Client: My target is a reductase C-terminal domain-containing protein from Actinomycetes: MCWGVHSTDQYDLGMEYTGYAEPGGYDRVVFRGDVAGREFIAFWLAGGKVLAGMNVNVWDVTDPIRELVRSGRPVDAERLADPAVPLGEL

My starting nanobody is: EVQLVESGGGLVQPGGSLRLSCAASGGTFYLSRVGWFRQAPGKEREFVAAIIPIISYTAYADSVKGRFTISADNSKNTAYLQMNSLKPEDTAVYYCAKRFNRGPYDWGQGTLVTVSS

The two are predicted to dock like this:
Amino acid sequence: MCWGVHSTDQYDLGMEYTGYAEPGGYDRVVFRGDVAGREFIAFWLAGGKVLAGMNVNVWDVTDPIRELVRSGRPVDAERLADPAVPLGEL
Amino acid sequence: EVQLVESGGGLVQPGGSLRLSCAASGGTFYLSRVGWFRQAPGKEREFVAAIIPIISYTAYADSVKGRFTISADNSKNTAYLQMNSLKPEDTAVYYCAKRFNRGPYDWGQGTLVTVSS
């Protein structure tokens, strides 16, 4: 029996995980957004490449995260962490 | 199938402490959101606390902030809820819950906490 959490519970952590970072397979975690305010994305990197992303209470970002993971191209960690840089321009 | 087993509930006086445990088997603990909800008689189930173990990120309901602390031990696939300064209003059945991505919640069977003099 699955009981739903009330949709108005602002303290619950809505999250999605895109890609896959094996334990020991990444060398850096980069945060983007308001971690204290529960609205952020965490990225797992290896050699400057995004292996996975986890968006917490930030929605409609799985497509650009999937593209970062799929492309395998290096990204600048400071730009990745900067909310002023759109995810699609990384 | 993910199974969640809560323990640590009981009867305690106001101002006292209890520590709840939630041991998970099956599925991904480390990448999931794990936490507690509670339900008092005649009330709706409400959020208490949650952790995302891989980043050690925690969130608390305002009613328990500063009194309850959630933590996780990834080697044991176990989350803990340390409950201090307990009040009669904290009396409820406490349910461990785990969710990966937008999947369904997995729920424990619940452990009763009674705060009464």
């Amino acid at each position: 029996m699955c009981w739903g959490v009330h949709s108005t519970d602002q303290y619950d952590l809505g999250m999605e995980y895109t890609g896959y970072a094996e334990p020991g397979g990444y060398d850096r975690v980069v945060f983007r957004g308001d971690v204290a305010g529960r609205e952020f994305i965490a990225f797992w990197l290896a050699g400057g490449k995004v292996l996975a992303g986890m968006n917490v209470n930030v929605w409609d970002v799985t497509d650009p995260i999937r593209e970062l993971v799929r492309s395998g191209r290096p990204v600048d960690a400071e730009r990745l962490a900067d909310p002023a840089v759109p995810l699609g321009e990384l | 199938e993910v199974q969640l087993v809560e323990s640590g509930g009981g009867l305690v006086q106001p101002g006292g402490s209890l520590r709840l445990s939630c041991a998970a088997s099956g599925g991904t603990f480390y990448l999931s959101r794990v936490g507690w909800f509670r339900q008092a008689p005649g009330k709706e189930r409400e959020f208490v606390a949650a952790i995302i173990p891989i980043i050690s990120y925690t969130a608390y309901a305002d009613s328990v902030k500063g009194r309850f602390t959630i933590s996780a031990d990834n080697s044991k696939n176990t989350a803990y809820l340390q409950m201090n300064s307990l009040k009669p209003e904290d009396t409820a059945v406490y349910y461990c819950a785990k969710r990966f991505n937008r999947g369904p919640y997995d729920w424990g069977q619940g452990t009763l906490v009674t705060v009464s003099s």

How does it sit?

Consultant: Every structure and outcome here comes from computation, not from measurement. Numbering is sequential along each chain, not by an antibody scheme. The binder's CDR2 residues Ile52, Ile54, Ile55 and Tyr57 cover a hydrophobic patch including target Leu13, Met15, Phe40, Trp44 and Met54. CDR3 meets target Glu16, Tyr17 and Trp59, while the framework reaches target Tyr11 and Arg38.

Client: Could changing binder arginine 33 to valine boost binding?

Consultant: Yes, predicted binding improves, making this the running best. In CDR1, arginine touches target Leu13 and Met15 and hydrogen-bonds to the Leu13 backbone. Valine simply rests against Leu13, and binder Phe100 gains contact with target Met15. A compact, nonpolar side chain may suit this hydrophobic spot.

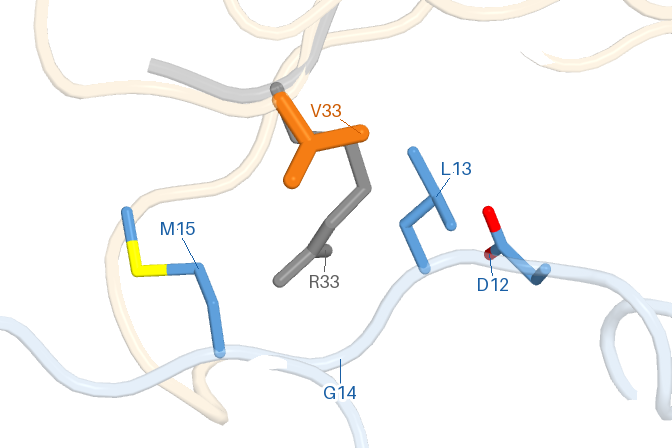
Arginine 33 to valine, with the old side chain gray, the new one orange, and target Leu13, Gly14 and Met15 blue. Throughout, dashed lines are the polar contacts of just the one model drawn; some don't hold up in repeat predictions, and the text doesn't count them.

Client: Are phenylalanine 100 to tryptophan and arginine 102 to glutamate tolerated without loss of affinity?

Consultant: No, predicted affinity drops. In CDR3, tryptophan adds contact with target Tyr17, and glutamate adds a backbone hydrogen bond to target Met15. Negative charge beside target Glu16 may outweigh those gains, though neither replacement is isolated.

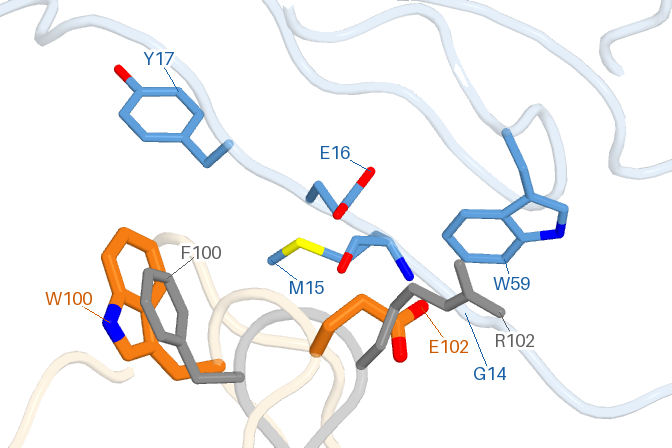
Phenylalanine 100 to tryptophan and arginine 102 to glutamate, with target Met15, Glu16, Tyr17 and Trp59.

Client: Would serine 32 to asparagine with arginine 102 to tyrosine make a stronger or weaker binder?

Consultant: Weaker, by prediction. Either residue at 32 only grazes target Met15. Tyrosine keeps arginine's contacts with target Glu16 and Trp59 and adds a backbone bond to Met15, so the contacts don't explain the decline.

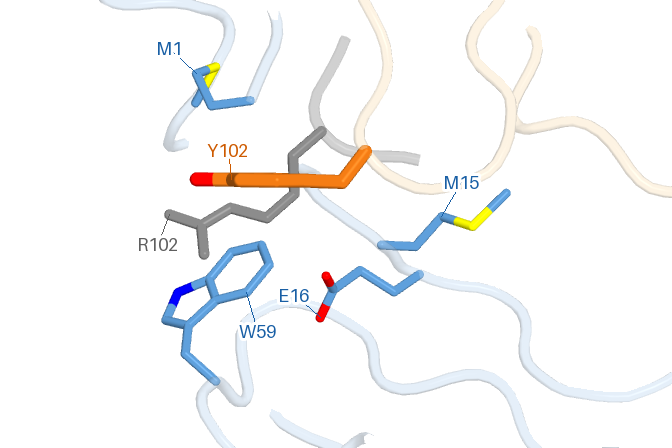
Arginine 102 to tyrosine, with target Met15, Glu16 and Trp59.

Client: I need a binder at least as good as the running best. Does leucine 31 to phenylalanine clear that bar?

Consultant: No, it is predicted to fall short. The larger CDR1 side chain keeps target Tyr17 and also reaches Tyr20. Extra aromatic contact looks attractive, and leaves the loss unexplained.

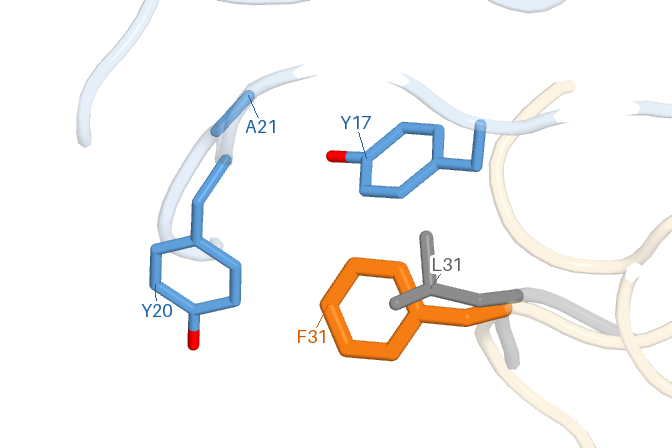
Leucine 31 to phenylalanine, with target Tyr17 and Tyr20.

Client: Could leucine 31 to proline with serine 32 to proline boost binding?

Consultant: No, modelled binding falls sharply. Position 31 still meets target Tyr17, but 32 loses its faint touch on target Met15, and binder Tyr60 loses its backbone bond to target Arg38. Consecutive prolines restrict the backbone and may distort CDR1.

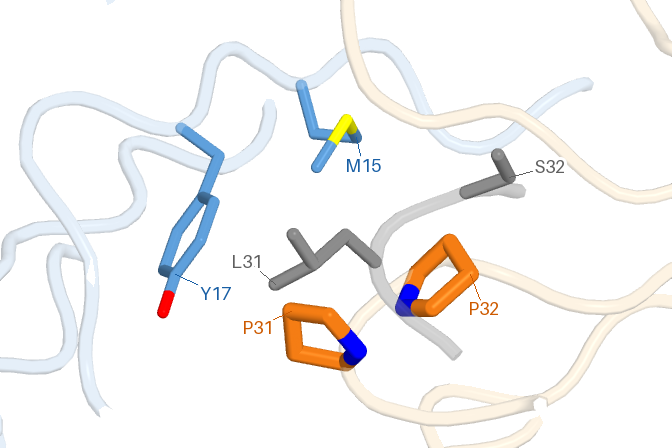
Leucine 31 and serine 32 to prolines, with target Met15 and Tyr17.

Client: Are leucine 31 to phenylalanine and tyrosine 105 to isoleucine tolerated?

Consultant: No, a large affinity loss is predicted. Phenylalanine again reaches target Tyr20. In CDR3, isoleucine cannot make tyrosine's hydrogen bond to target Asp12 and meets Trp3 instead. Binder Ile52 and Ala59 both lose target Leu13, which may loosen the hydrophobic centre.

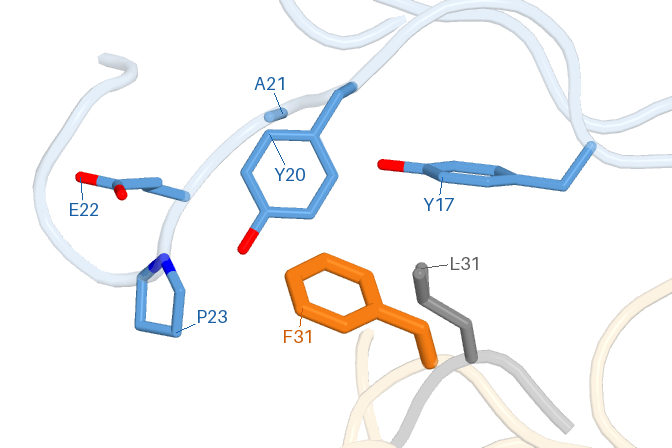
Leucine 31 to phenylalanine, with target Tyr17, Tyr20 and Pro23.

Client: With alanine 59 to valine and tyrosine 105 to histidine, is the binder stronger or weaker?

Consultant: Stronger in the prediction, and both replacements join the running best. In CDR2, valine keeps target Leu13 and Arg38 and adds Tyr11. Histidine trades target Asp12 for Met1 and Trp3, and the pose shifts, bringing binder Val33, Phe37 and Ala97 against that tryptophan. Added nonpolar packing may help, but the credit can't be divided.

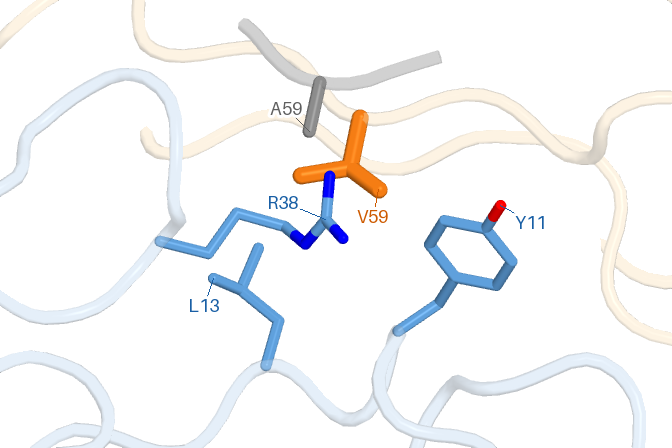
Alanine 59 to valine, with target Tyr11, Leu13 and Arg38.

Client: On this background, does leucine 31 to phenylalanine at least match the running best?

Consultant: No, its computed binding is weaker. As before, the ring adds target Tyr20 to leucine's contact with Tyr17, and the contacts reveal no reason for the penalty.

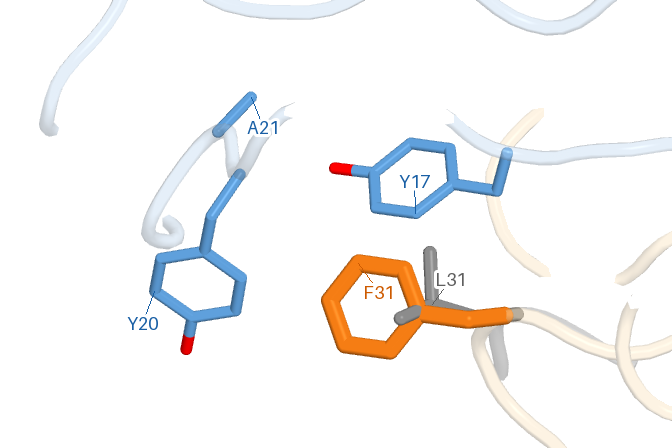
Leucine 31 to phenylalanine, with target Tyr17, Tyr20 and Ala21.

Client: Could alanine 97 to proline with arginine 102 to tyrosine improve affinity?

Consultant: No, expected affinity drops steeply. Proline loses alanine's contact with target Trp3, while tyrosine gives up arginine's salt bridge to target Glu16 and its contact with Trp59. The pose shifts, and neither new residue holds the target steadily, suggesting that CDR3 loses its footing.

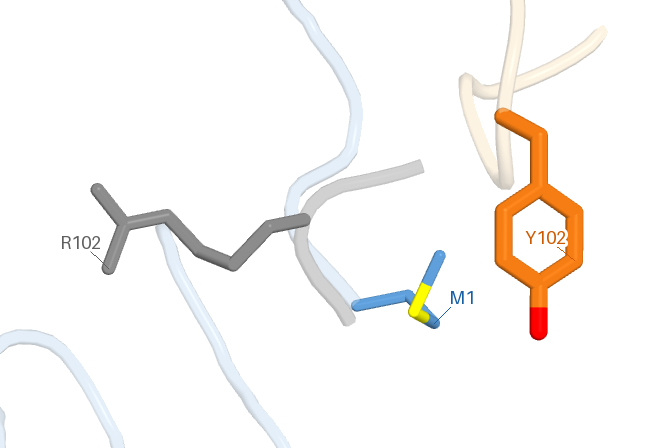
Arginine 102 to tyrosine, with target Met1 and the old binder overlaid on the new pose.

Client: Can the binder tolerate valine 34 to leucine with glycine 35 to aspartate?

Consultant: Yes, predicted affinity is about level, though the running best stays as it is. Both CDR1 positions lose a marginal contact with target Trp3. Binder Arg45 and Trp107 take over that tryptophan from Val33 and Ala97, perhaps an even exchange.

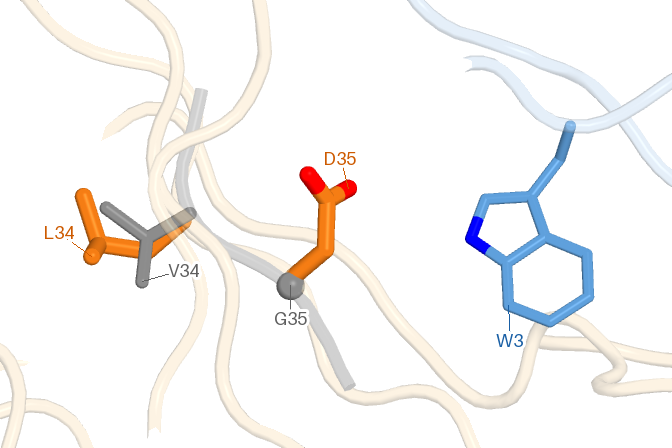
Valine 34 to leucine and glycine 35 to aspartate, with target Trp3.

Client: Would tyrosine 57 to aspartate with arginine 102 to serine strengthen or weaken binding?

Consultant: Weaken it greatly, by prediction. Tyrosine lies against target Leu13, Val35, Arg38 and Phe40 and makes hydrogen bonds to the backbone there, while arginine pairs with target Glu16. Short polar replacements probably can't fill those roles, but this design can't be placed reliably, so its contacts are unknown.

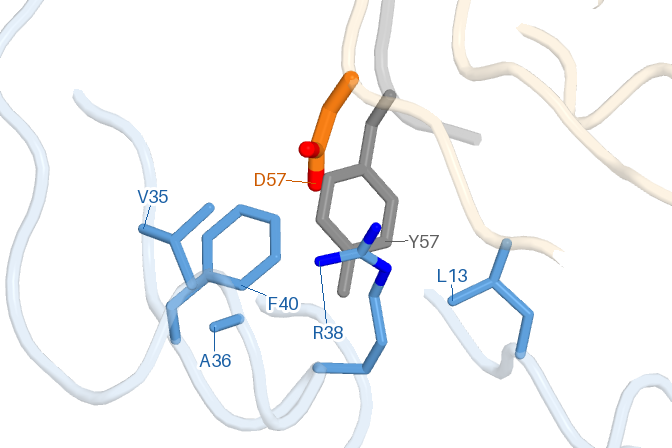
Tyrosine 57 to aspartate, with target Leu13, Val35, Arg38 and Phe40.

Client: Does valine 33 to tryptophan with arginine 99 to leucine clear the bar set by the running best?

Consultant: No, modelled binding falls short. Leucine keeps arginine's contact with target Trp3, while the new tryptophan leaves Trp3, reaches target Met15 and bonds to the Leu13 backbone. The pose shifts and binder Ile52 and Tyr57 lose target Leu13, so the bulky ring may be crowding CDR2 away.

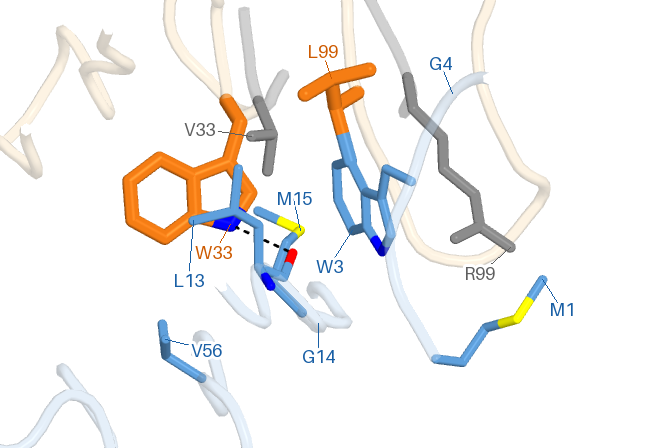
Valine 33 to tryptophan and arginine 99 to leucine, with target Trp3, Leu13 and Met15.

Client: Could leucine 31 to phenylalanine with asparagine 101 to glycine boost binding?

Consultant: Yes, a gain is predicted, and both are carried forward. Phenylalanine adds target Tyr20. Asparagine touches target Glu16 and bonds to the Tyr17 backbone, whereas glycine pairs backbone to backbone with target Met15. Since phenylalanine alone fares worse on the same background, glycine appears decisive, perhaps by letting CDR3 lie closer to the target strand.

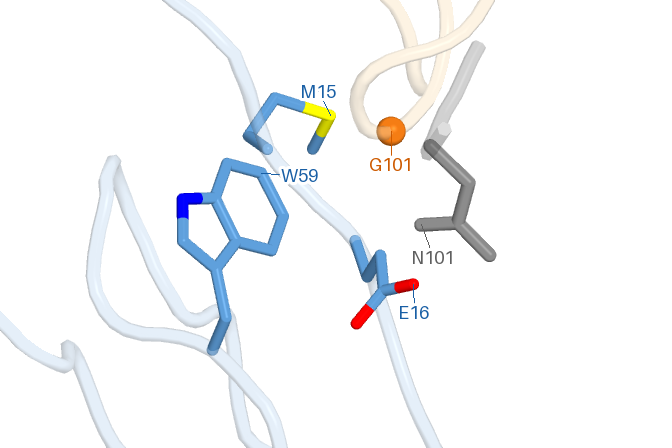
Asparagine 101 to glycine, with target Met15, Glu16 and Trp59 and the old binder overlaid on the new pose.

Client: Are isoleucine 52 to valine and isoleucine 54 to leucine tolerated?

Consultant: No, computed affinity declines. Leucine keeps the contacts with target Tyr17, Trp44 and Met54. Valine, one carbon shorter than isoleucine, retains target Leu13 and Met54 but loses Met15 and Val56. It may underfill the patch, although either replacement could contribute.

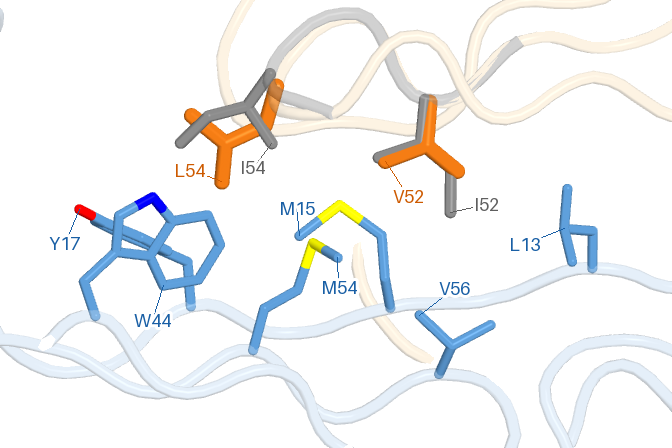
Isoleucine 52 to valine and isoleucine 54 to leucine, with target Met15, Trp44, Met54 and Val56.

Client: Given phenylalanine 100 to leucine and glycine 101 to serine, would you call the binder stronger or weaker?

Consultant: Much weaker, as modelled. Leucine loses the ring's contacts with target Met15 and Glu16, and serine only brushes those residues, without glycine's backbone bond. Together they seem to loosen CDR3 from the strand.

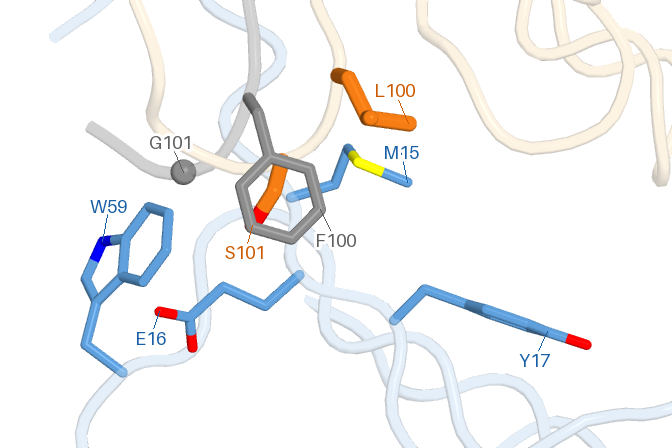
Phenylalanine 100 to leucine and glycine 101 to serine, with target Met15, Glu16 and Tyr17.

Client: Is glycine 101 to aspartate at least as good as the running best?

Consultant: No, it is predicted to fall far short. The backbone bond to target Met15 disappears, aspartate sits near the similarly negative target Glu16, and the pose shifts. Repulsion probably compounds the cost of having a side chain here.

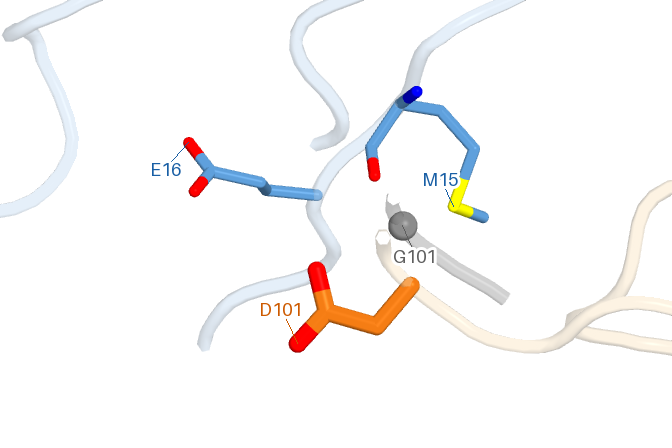
Glycine 101 to aspartate, with target Met15 and Glu16 and the old binder overlaid on the new pose.

Client: Could valine 33 to serine raise affinity?

Consultant: No, it is expected to lower it. Serine keeps target Leu13 and bonds to its backbone, but loses valine's contacts with target Gly14 and Met15. Arginine and tryptophan make that bond too, so snug nonpolar packing seems to matter more.

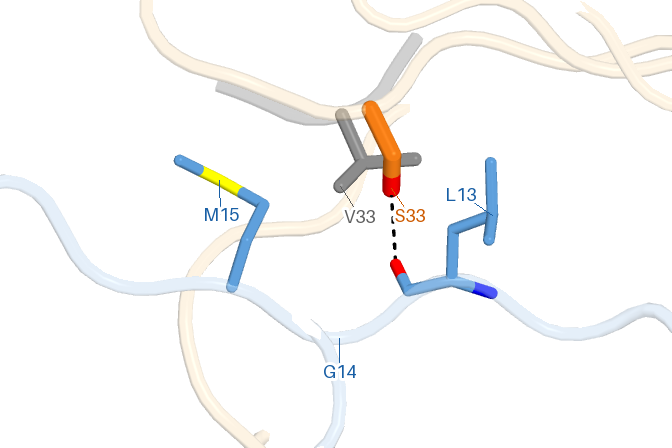
Valine 33 to serine, with target Leu13, Gly14 and Met15.

Client: Is isoleucine 52 to leucine tolerated without loss of affinity?

Consultant: No, the predicted loss is large. Of target Leu13, Met15, Met54 and Val56, leucine keeps only Met54. The pose shifts, and binder Tyr57 also loses target Leu13. These side chains are isomers, so the fit apparently depends on where they branch.

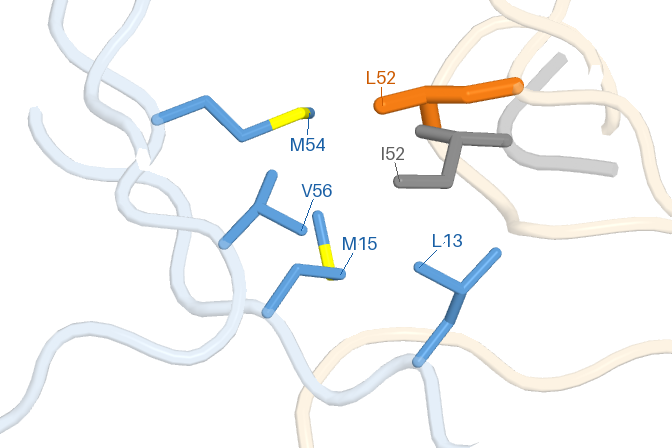
Isoleucine 52 to leucine, with target Leu13, Met15, Met54 and Val56.

Client: Would alanine 50 to asparagine with phenylalanine 100 to tyrosine bind more strongly or more weakly?

Consultant: More strongly, by prediction, and both are kept. In CDR2, asparagine settles against target Leu13, which alanine hardly reaches. Tyrosine keeps target Glu16 and exchanges contact with Met15 for a hydrogen bond to the Tyr17 backbone, plausibly through its hydroxyl. Either replacement could account for the gain.

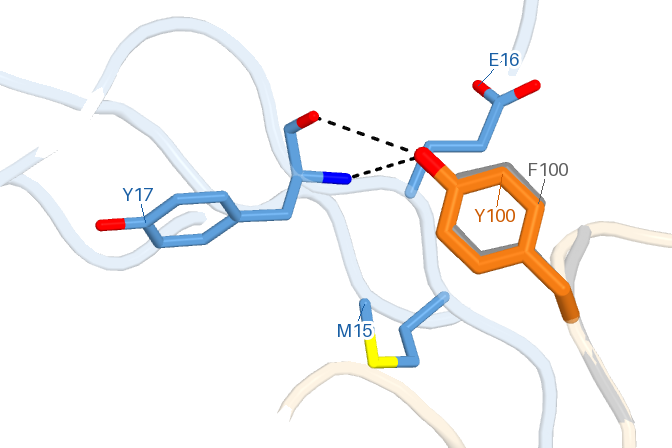
Phenylalanine 100 to tyrosine, with target Met15, Glu16 and Tyr17.

Client: Which design is best overall?

Consultant: The one just described: EVQLVESGGGLVQPGGSLRLSCAASGGTFYFSVVGWFRQAPGKEREFVANIIPIISYTVYADSVKGRFTISADNSKNTAYLQMNSLKPEDTAVYYCAKRYGRGPHDWGQGTLVTVSS

It carries Phe31, Val33, Asn50, Val59, Tyr100, Gly101 and His105. Its predicted binding is far better than the starting design's, and its interface is modelled with confidence.

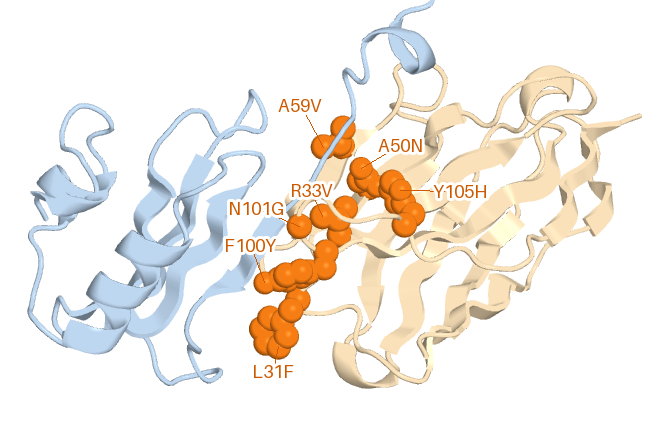
The final complex, with the target pale blue, the binder pale orange, and side chains that differ from the start as orange spheres.

Client: What does this target want from a binder?

Consultant: The predictions favor a closely fitted hydrophobic centre. Binder Ile52, Ile54 and Ile55 cover the patch around target Met54 and Trp44, with isoleucine's shape especially important at 52. Binder Tyr57 spans target Leu13, Arg38 and Phe40 and bonds to the Val35 backbone. Alongside, a compact Val33 on the binder covers target Leu13 through Met15.

In CDR3 they favor glycine at 101, bonding to the target Met15 backbone, beside an aromatic residue at 100. The best design also pairs binder Arg99 and Arg102 with target Asp12 and Asp60 respectively, though positions 99, 100 and 102 are never changed alone.

They disfavor acidic residues near target Glu16, paired prolines in CDR1, and replacements that pull binder Ile52 off target Leu13. An extra contact or hydrogen bond does not by itself bring better predicted binding.